# Editing an antibody Fv against a bacterial thioredoxin family protein

The target was a bacterial thioredoxin family protein, possibly a single domain of it: MKIQVLHIEDCPNWQEAGDRVRLVLDSIGRGDVPVEFVLIRTEAEAVSSGFAGSPTILLDGQDLFPSQGNTADLACRVYLTERGFAGAPTVGQLERTLQEREALSGDRS

The starting Fv (numbered sequentially along each chain, with H: for heavy, L: for light and no prefix for target residues): VH: QVQLVQSGAEVKKPGASVKVSCKGSGYSITNDIIHWVRQAPGQRLEWIGEIFPHQGLTKYNQKFKGRVTLTVDISASTAYMELSSLRSEDTAVYYCARIDLMSSSDALDIWGQGTLVTVSS VL: DVVMTQSPLSLPVTPGEPASISCRSSQSLLLEKGKYLLNWYLQKPGQSPQLLIYGASNRASGVPDRFSGSGSGTDFTLKISRVEAEDVGVYYCMQSLQLPFTFGQGTKVEIK

A model of the two together, with the target as the first chain:
Amino acid sequence: MKIQVLHIEDCPNWQEAGDRVRLVLDSIGRGDVPVEFVLIRTEAEAVSSGFAGSPTILLDGQDLFPSQGNTADLACRVYLTERGFAGAPTVGQLERTLQEREALSGDRS
Amino acid sequence: QVQLVQSGAEVKKPGASVKVSCKGSGYSITNDIIHWVRQAPGQRLEWIGEIFPHQGLTKYNQKFKGRVTLTVDISASTAYMELSSLRSEDTAVYYCARIDLMSSSDALDIWGQGTLVTVSS
Amino acid sequence: DVVMTQSPLSLPVTPGEPASISCRSSQSLLLEKGKYLLNWYLQKPGQSPQLLIYGASNRASGVPDRFSGSGSGTDFTLKISRVEAEDVGVYYCMQSLQLPFTFGQGTKVEIK
């Protein structure tokens, strides 16, 4: 299990997104999972990394929020939250998504 | 200098529509979330809705229940609010304001100058 | 909708003296540990609102340090340590935890 937070220099929301991911991983007993921050500088890097706006959160190379809000541009990303549009997913959104992905991967055990 | 510049005052009759513009001056609104807020005489500020210009995504206050439409012209760096089926109660100053996704504040940090819309018979 | 209640609604002040404005919400504004989605605005006469405080206690860029915000849960306070003539206007609290965003009634601060 590998978490990457892809971001651009101009969008500061990656720090908050990373902190929330760390909080959730710890709370579900996955303190062993590292969170890697990947700075995207060019469109070529964006295409090759699966970047879909800053921040993009990948679990094993797959976007945690493969929604219609994605963008290939080197730009900030919005997440649709219960509080409206925001620059990062909420703790609750991350909990639900990560627990769902853990339940699916539990088929290997 | 970064500004939001709104279109001028409007006088309308009940049942008409109004479209207010909000232009980003000196910058592109692409990475903003543009919010619309109104203030009727002697009343509270009232949130109308929000739009993310880059993708045209919208959320509305249910109070306006299909009377409001938010749009954007990215190439003109301009957001629009259209309010239809106008009533005298819609007389207010209408503001656009932004949340800058490139800022950590998550707050409406820049406001347009306001547009007075008067609805009278 | 979250109801925002300010007190006082009118606050006459003498320049150089402190001022304090209370804002109460009908439910907690806690987003996550240490974060409350409560903002303060000043609308000076004839102007649009301007951001003073975000996240209950963070001063916006360019806001003088005589302005401070505090509070948690449902109870929040804006303080002006020494009121200046340029501080007159209507102060609003706003919550951004839940759609629709909602504002308090406003507190009119004026020189007496």

Every structure and binding outcome here was predicted from a modelled interface, and none was measured.

## Variant 1: H:Glu50, H:Leu101 and H:Asp106

The edits were leucine in place of H:Glu50, methionine in place of H:Leu101 and tyrosine in place of H:Asp106. H:Glu50 had hydrogen-bonded to the Phe85 backbone, H:Leu101 had touched Asn13, Cys76 and Val78, and H:Asp106 had sat near the similarly charged Glu16.

Basically, the trio pushed predicted binding far downward, so the starting design remained the current lead. No reliable pose emerged, leaving the cause unclear.

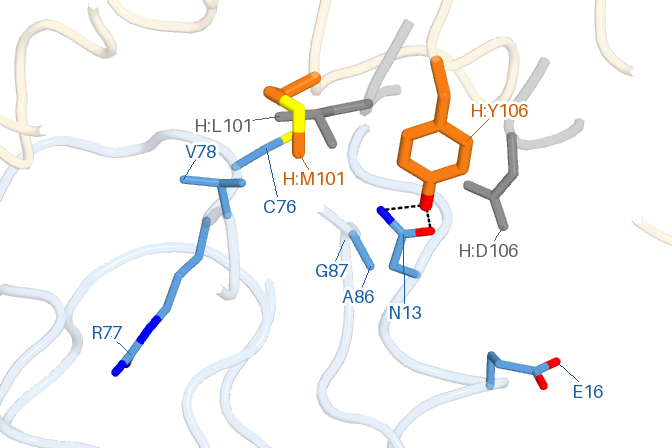
Methionine in place of H:Leu101 and tyrosine in place of H:Asp106, with old side chains gray, new ones orange and target residues, including Asn13, Glu16 and Val78, blue. In every panel, a dashed line is a polar contact in that particular model; only those that persist from model to model count as bonds in the text.

## Variant 2: H:Met102

Lysine went in place of H:Met102, which had rested against Asp10 from CDR-H3. The edit left predicted binding about unchanged and was not kept. Lysine also touched Asp10 but formed no salt bridge, so its charge apparently added little.

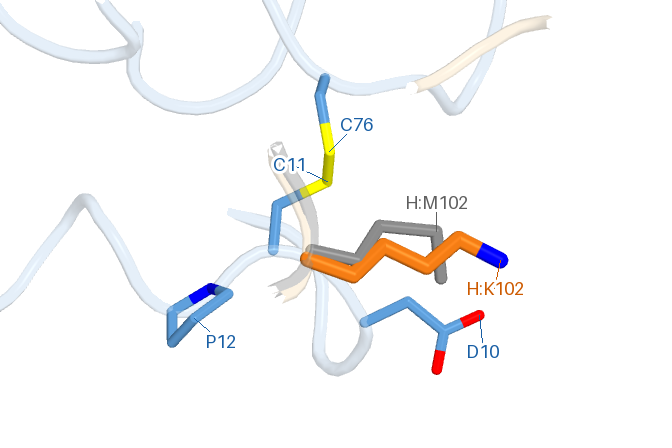
Lysine in place of H:Met102, beside Asp10.

## Variant 3: H:Gln55, H:Leu57 and L:Phe101

This variant had arginine in place of H:Gln55, threonine in place of H:Leu57 and proline in place of L:Phe101. H:Gln55 had hydrogen-bonded to the Gly69 and Asn70 backbone, H:Leu57 had leaned on Phe85, and L:Phe101 had grazed Arg83.

A note on this set: predicted binding went down sharply, and the edits were dropped. The complex could not be modelled confidently, so no contacts explained the loss.

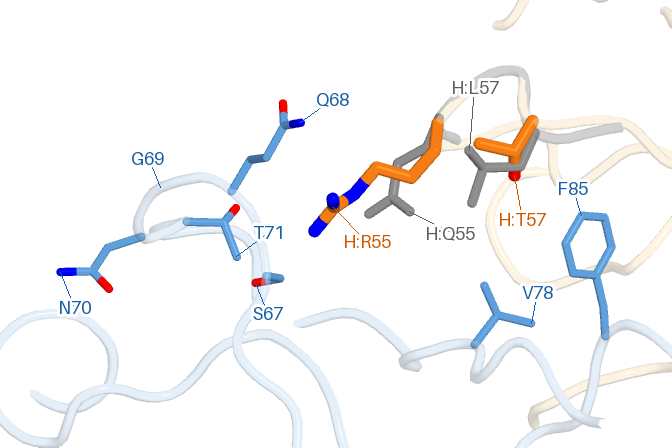
Arginine in place of H:Gln55 and threonine in place of H:Leu57, with Gly69, Asn70 and Phe85.

## Variant 4: H:Phe52

Asparagine went in place of H:Phe52, a CDR-H2 ring lying against Val78. The edit appeared to have no real effect on predicted binding and was not adopted.

Asparagine touched Val78 and Phe85, while hydrogen bonds from H:His54 to Asp73 and H:Gln55 to Asn70 disappeared, as did H:Leu101's contact with Val78. The ring itself seemed dispensable.

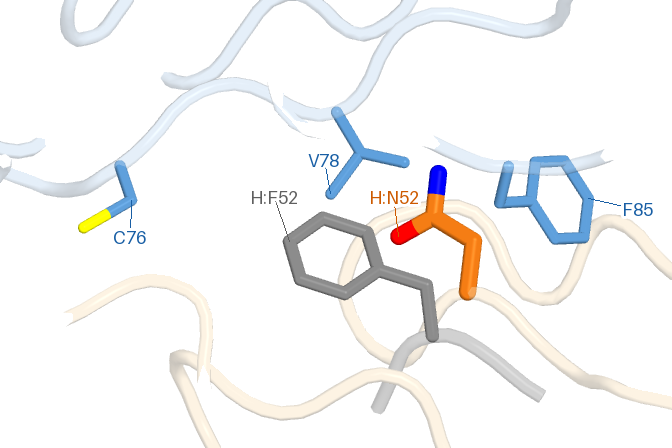
Asparagine in place of H:Phe52, near Val78 and Phe85.

## Variant 5: H:Phe52

Next came tryptophan in place of H:Phe52, at the same Val78 contact. Basically, this pushed modelled binding downward, and phenylalanine stayed.

Tryptophan reached Gly69, Val78 and Phe85, but H:Gln55 lost its hold on Gly69, and H:Lys59 came off Leu80. The larger ring probably made its contacts at its neighbours' expense.

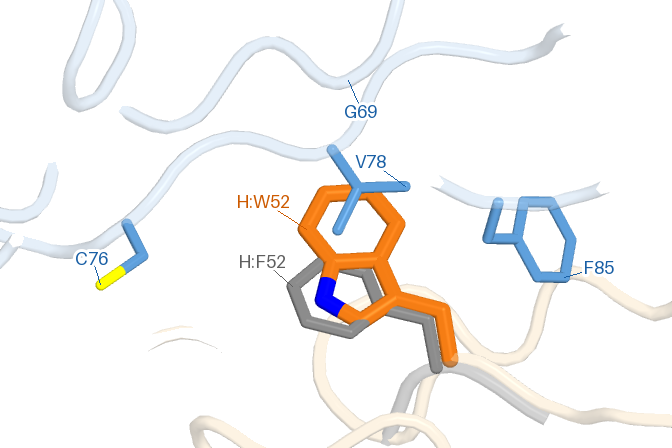
Tryptophan in place of H:Phe52, among Gly69, Val78 and Phe85.

## Variant 6: L:Glu32

Leucine went in place of L:Glu32 in CDR-L1, which had formed a salt bridge with Arg20 while sitting near Glu16. The edit greatly weakened predicted binding and was discarded.

Leucine touched Arg20 but could not pair with its charge, and H:His54 lost contact with Thr71. The salt bridge was likely worth more than any relief from repulsion by Glu16.

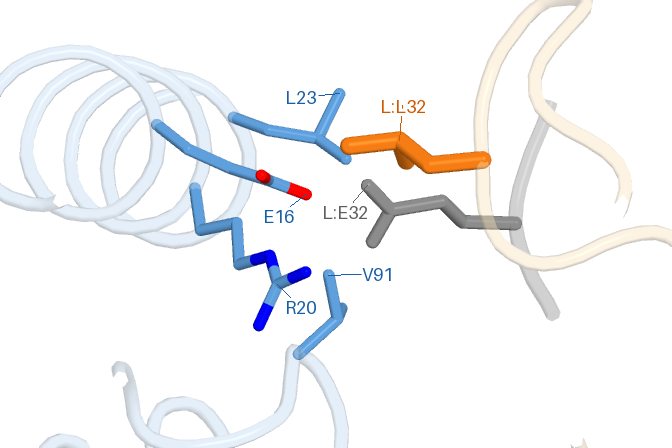
Leucine in place of L:Glu32, with Glu16 and Arg20.

## Variant 7: H:His54, H:Leu101 and L:Ser96

The edits were tyrosine in place of H:His54, phenylalanine in place of H:Leu101 and aspartate in place of L:Ser96. The histidine had contacted Thr71 and Asp73, the leucine Asn13, Cys76 and Val78, and the serine, faintly, Arg83.

A note on this combination: computed binding went far down, and the current lead stood. Tyrosine kept a hydrogen bond to Asp73, and aspartate gained one to Arg83 through its own backbone. Phenylalanine met Val78, Ala86 and Gly87 but gave up Asn13 and Cys76. That shift may have hurt, though no edit was isolated.

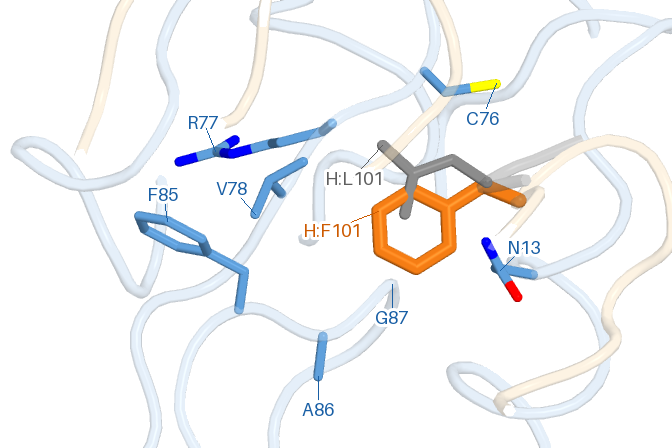
Phenylalanine in place of H:Leu101, with Asn13, Val78, Ala86 and Gly87.

## Variant 8: H:His54

Methionine went in place of H:His54, the CDR-H2 residue that had touched Thr71 and hydrogen-bonded to Asp73. It appeared to make little difference to predicted binding and was not kept. Methionine simply lay against Asp73, suggesting that the hydrogen bond contributed little.

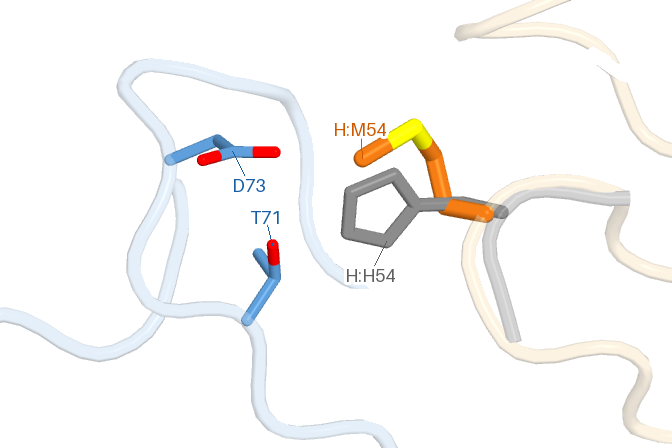
Methionine in place of H:His54, beside Thr71 and Asp73.

## Variant 9: H:Phe52, H:Gln55 and H:Met102

This variant put tyrosine in place of H:Phe52, asparagine in place of H:Gln55 and serine in place of H:Met102. The originals had contacted Val78, the Gly69 and Asn70 backbone, and Asp10, respectively.

Basically, the set pushed predicted binding downward and was dropped. Tyrosine added a hydrogen bond to the Cys76 backbone, but asparagine and serine scarcely reached the target, and contacts from H:Lys59 to Leu80 and H:Leu101 to Val78 lapsed. Shortening H:Gln55 was one plausible cause among several.

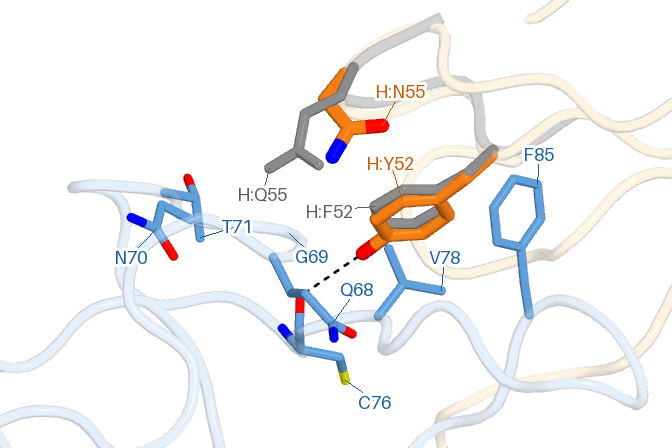
Tyrosine in place of H:Phe52 and asparagine in place of H:Gln55, with Gly69, Asn70, Cys76 and Val78.

## Variant 10: H:Glu50

Methionine went in place of H:Glu50 in CDR-H2, which had pressed against Phe85 and hydrogen-bonded to its backbone. The edit weakened modelled binding, so glutamate stayed.

Methionine touched Gly84 and Phe85 without that bond, while H:His54 gained Ala75 and H:Lys59 lost Leu80. Nonpolar contact was probably a poor substitute for an acceptor facing the backbone amide.

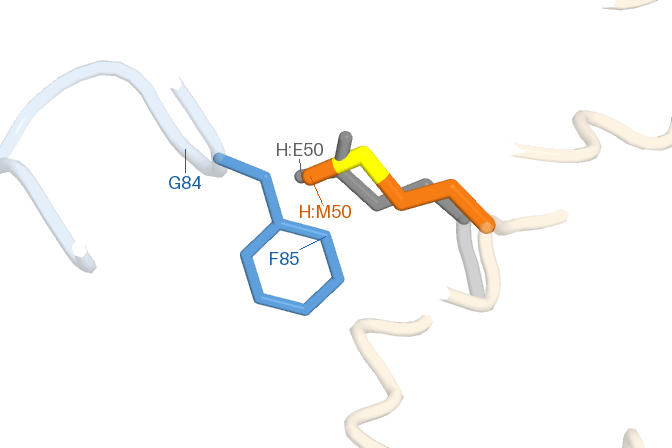
Methionine in place of H:Glu50, beside Gly84 and Phe85.

## Variant 11: H:Leu101, L:Lys35 and L:Ser96

The edits were phenylalanine in place of H:Leu101, glutamine in place of L:Lys35 and glycine in place of L:Ser96. The leucine had contacted Asn13, Cys76 and Val78, the lysine had formed a salt bridge with Glu16, and the serine had brushed Arg83.

A note on these three: predicted binding went down steeply, and none was kept. There was no trustworthy pose to inspect. Removing the charge opposite Glu16 was one suspect, and the phenylalanine shared with variant 7 was another.

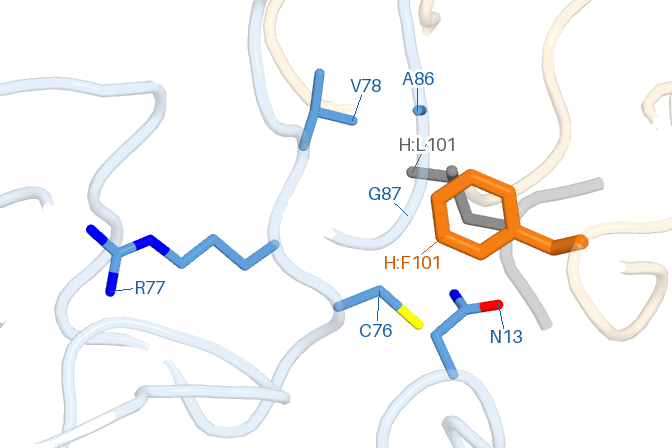
Phenylalanine in place of H:Leu101, near Asn13, Cys76 and Val78.

## Variant 12: H:Ser104

Threonine went in place of H:Ser104, a CDR-H3 residue only just reaching Pro12. The edit appeared to improve predicted binding, and this variant became the current lead.

Threonine settled against Pro12. Its extra methyl group likely filled a small gap beside the nonpolar ring while preserving the hydroxyl.

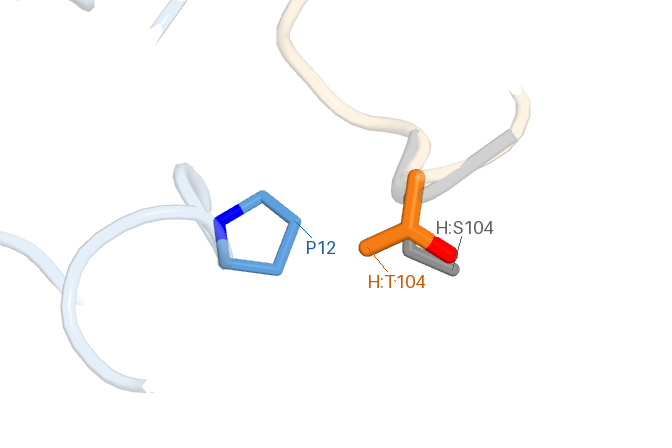
Threonine in place of H:Ser104, beside Pro12.

## Variant 13: L:Glu32

With H:Thr104 carried forward, aspartate went in place of L:Glu32, the partner of Arg20. Basically, predicted binding went nowhere, and the current lead was unchanged.

Aspartate retained the salt bridge and still sat near Glu16. Taken with variant 6, this suggested that charge mattered more here than length.

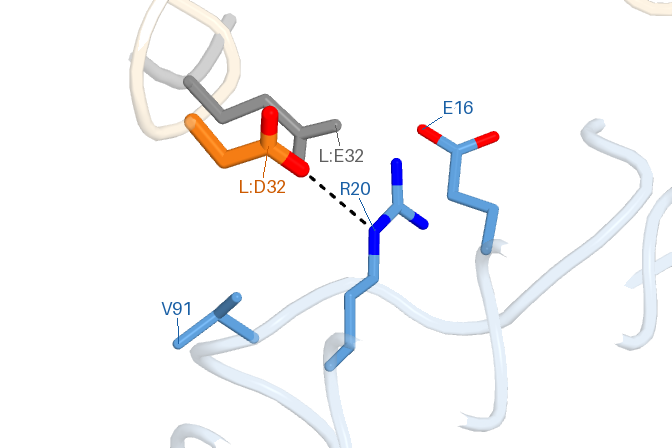
Aspartate in place of L:Glu32, with Glu16 and Arg20.

## Variant 14: L:Phe101

Tryptophan went in place of L:Phe101 in CDR-L3, which had made only glancing contact with Arg83. The edit strengthened predicted binding and joined H:Thr104 in the current lead.

Tryptophan hydrogen-bonded to the Arg83 backbone, and H:Glu50 gained contact with Gly84. The likely advantage was the indole NH, a donor that phenylalanine lacks.

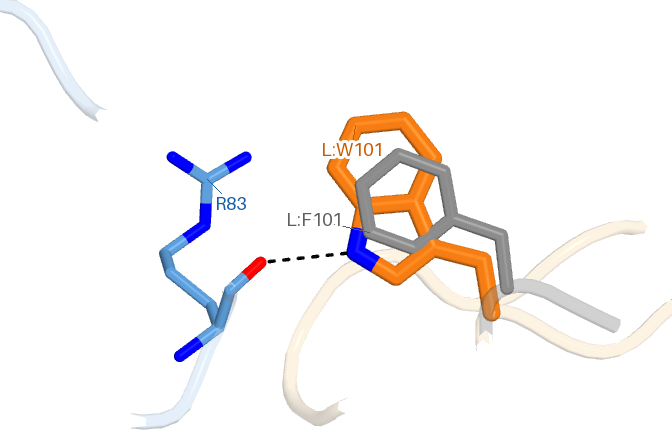
Tryptophan in place of L:Phe101, beside Arg83.

## Variant 15: H:Met102

Leucine went in place of H:Met102, the neighbour of Asp10. A note on this edit: computed binding stayed roughly put, and methionine was retained. Leucine touched Cys11 as well as Asp10, but this result and the earlier lysine both pointed to a tolerant position.

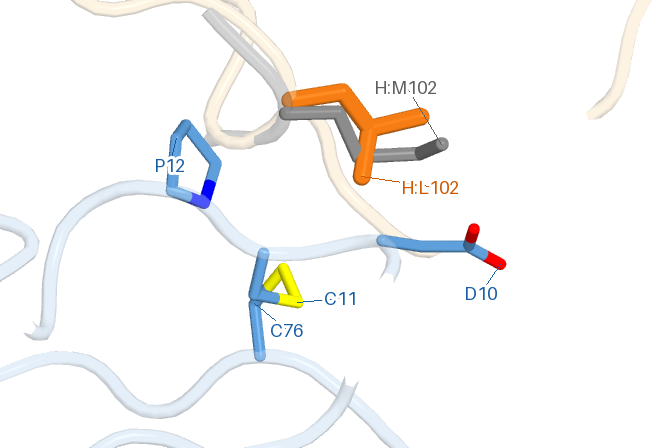
Leucine in place of H:Met102, near Asp10 and Cys11.

## Variant 16: H:Leu101

Asparagine went in place of H:Leu101 in CDR-H3, whose side chain had covered Cys76 and Val78 while its backbone bonded to Asn13. The edit appeared to impair predicted binding and was discarded.

Asparagine kept that bond and added others to Asn13 and the Arg77 backbone, but lost the hydrophobic packing. H:Asn31 also let go of Cys76, although H:Met102 picked it up. The polar bonds apparently did not repay the lost nonpolar contact.

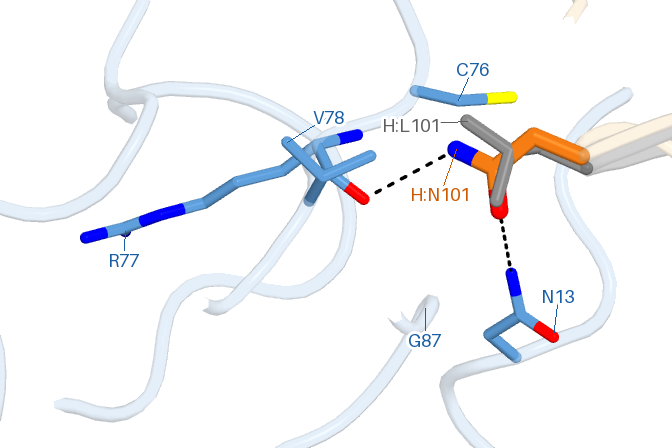
Asparagine in place of H:Leu101, with Asn13, Cys76, Arg77 and Val78.

## Variant 17: L:Glu32, L:Lys33 and L:Leu97

The edits were aspartate in place of L:Glu32, proline in place of L:Lys33 and isoleucine in place of L:Leu97. The glutamate had paired with Arg20, the lysine had lacked any lasting target contact, and the leucine had skimmed Glu82 and Arg83.

Basically, the trio pushed predicted binding upward, and all three entered the current lead. Aspartate kept the salt bridge and also packed against Arg20, proline reached Leu23, and isoleucine remained peripheral. Since aspartate alone had been neutral, proline's hydrophobic contact or its stiffening of CDR-L1 was a plausible explanation, though never tested separately.

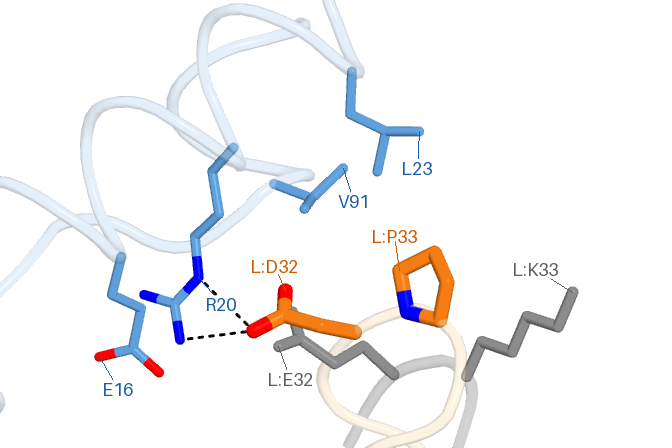
Aspartate in place of L:Glu32 and proline in place of L:Lys33, with Glu16, Arg20 and Leu23.

## The resulting design and what the predictions favored

The best design overall was variant 17: VH: QVQLVQSGAEVKKPGASVKVSCKGSGYSITNDIIHWVRQAPGQRLEWIGEIFPHQGLTKYNQKFKGRVTLTVDISASTAYMELSSLRSEDTAVYYCARIDLMSTSDALDIWGQGTLVTVSS VL: DVVMTQSPLSLPVTPGEPASISCRSSQSLLLDPGKYLLNWYLQKPGQSPQLLIYGASNRASGVPDRFSGSGSGTDFTLKISRVEAEDVGVYYCMQSIQLPWTFGQGTKVEIK

It carried H:Thr104, L:Asp32, L:Pro33, L:Ile97 and L:Trp101. Its interface was modelled confidently, and its predicted binding was far better than the starting design's.

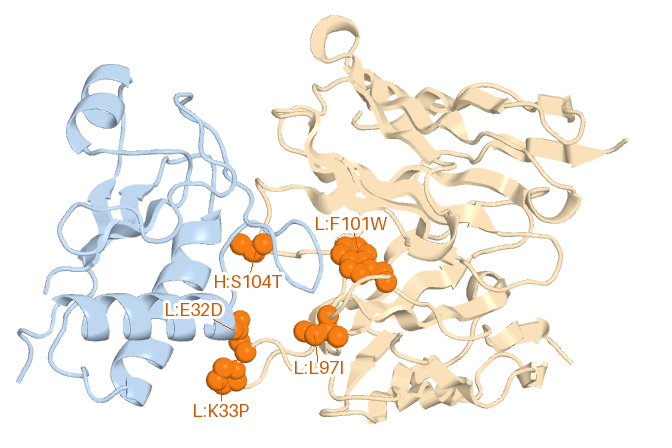
The whole final complex, with the target pale blue, the binder pale orange and side chains that differ from the start as orange spheres.

Along the target loop from Val78 to Phe85, the predictions favored nonpolar packing combined with hydrogen bonds to the backbone. That meant an acceptor such as H:Glu50 for Phe85, an aromatic donor such as L:Trp101 for Arg83, and an aliphatic side chain such as H:Leu101 over Cys76 and Val78. In the final model, H:Ile33, H:Leu57 and H:Lys59 surrounded Phe85, and H:Asp106 paired with Arg83, though none was tested alone.

Elsewhere, they favored an acid such as L:Asp32 opposite Arg20 and the compact H:Thr104 against Pro12. Support for L:Pro33 against Leu23, and for H:Gln55 reaching Gly69, was less direct. H:His54 and H:Met102 tolerated the single edits tried.

The predictions argued against nonpolar replacements for the acids facing Phe85 and Arg20, a small polar residue in place of H:Leu101, and a bulkier ring in place of H:Phe52. New contacts tended not to help when they displaced existing ones.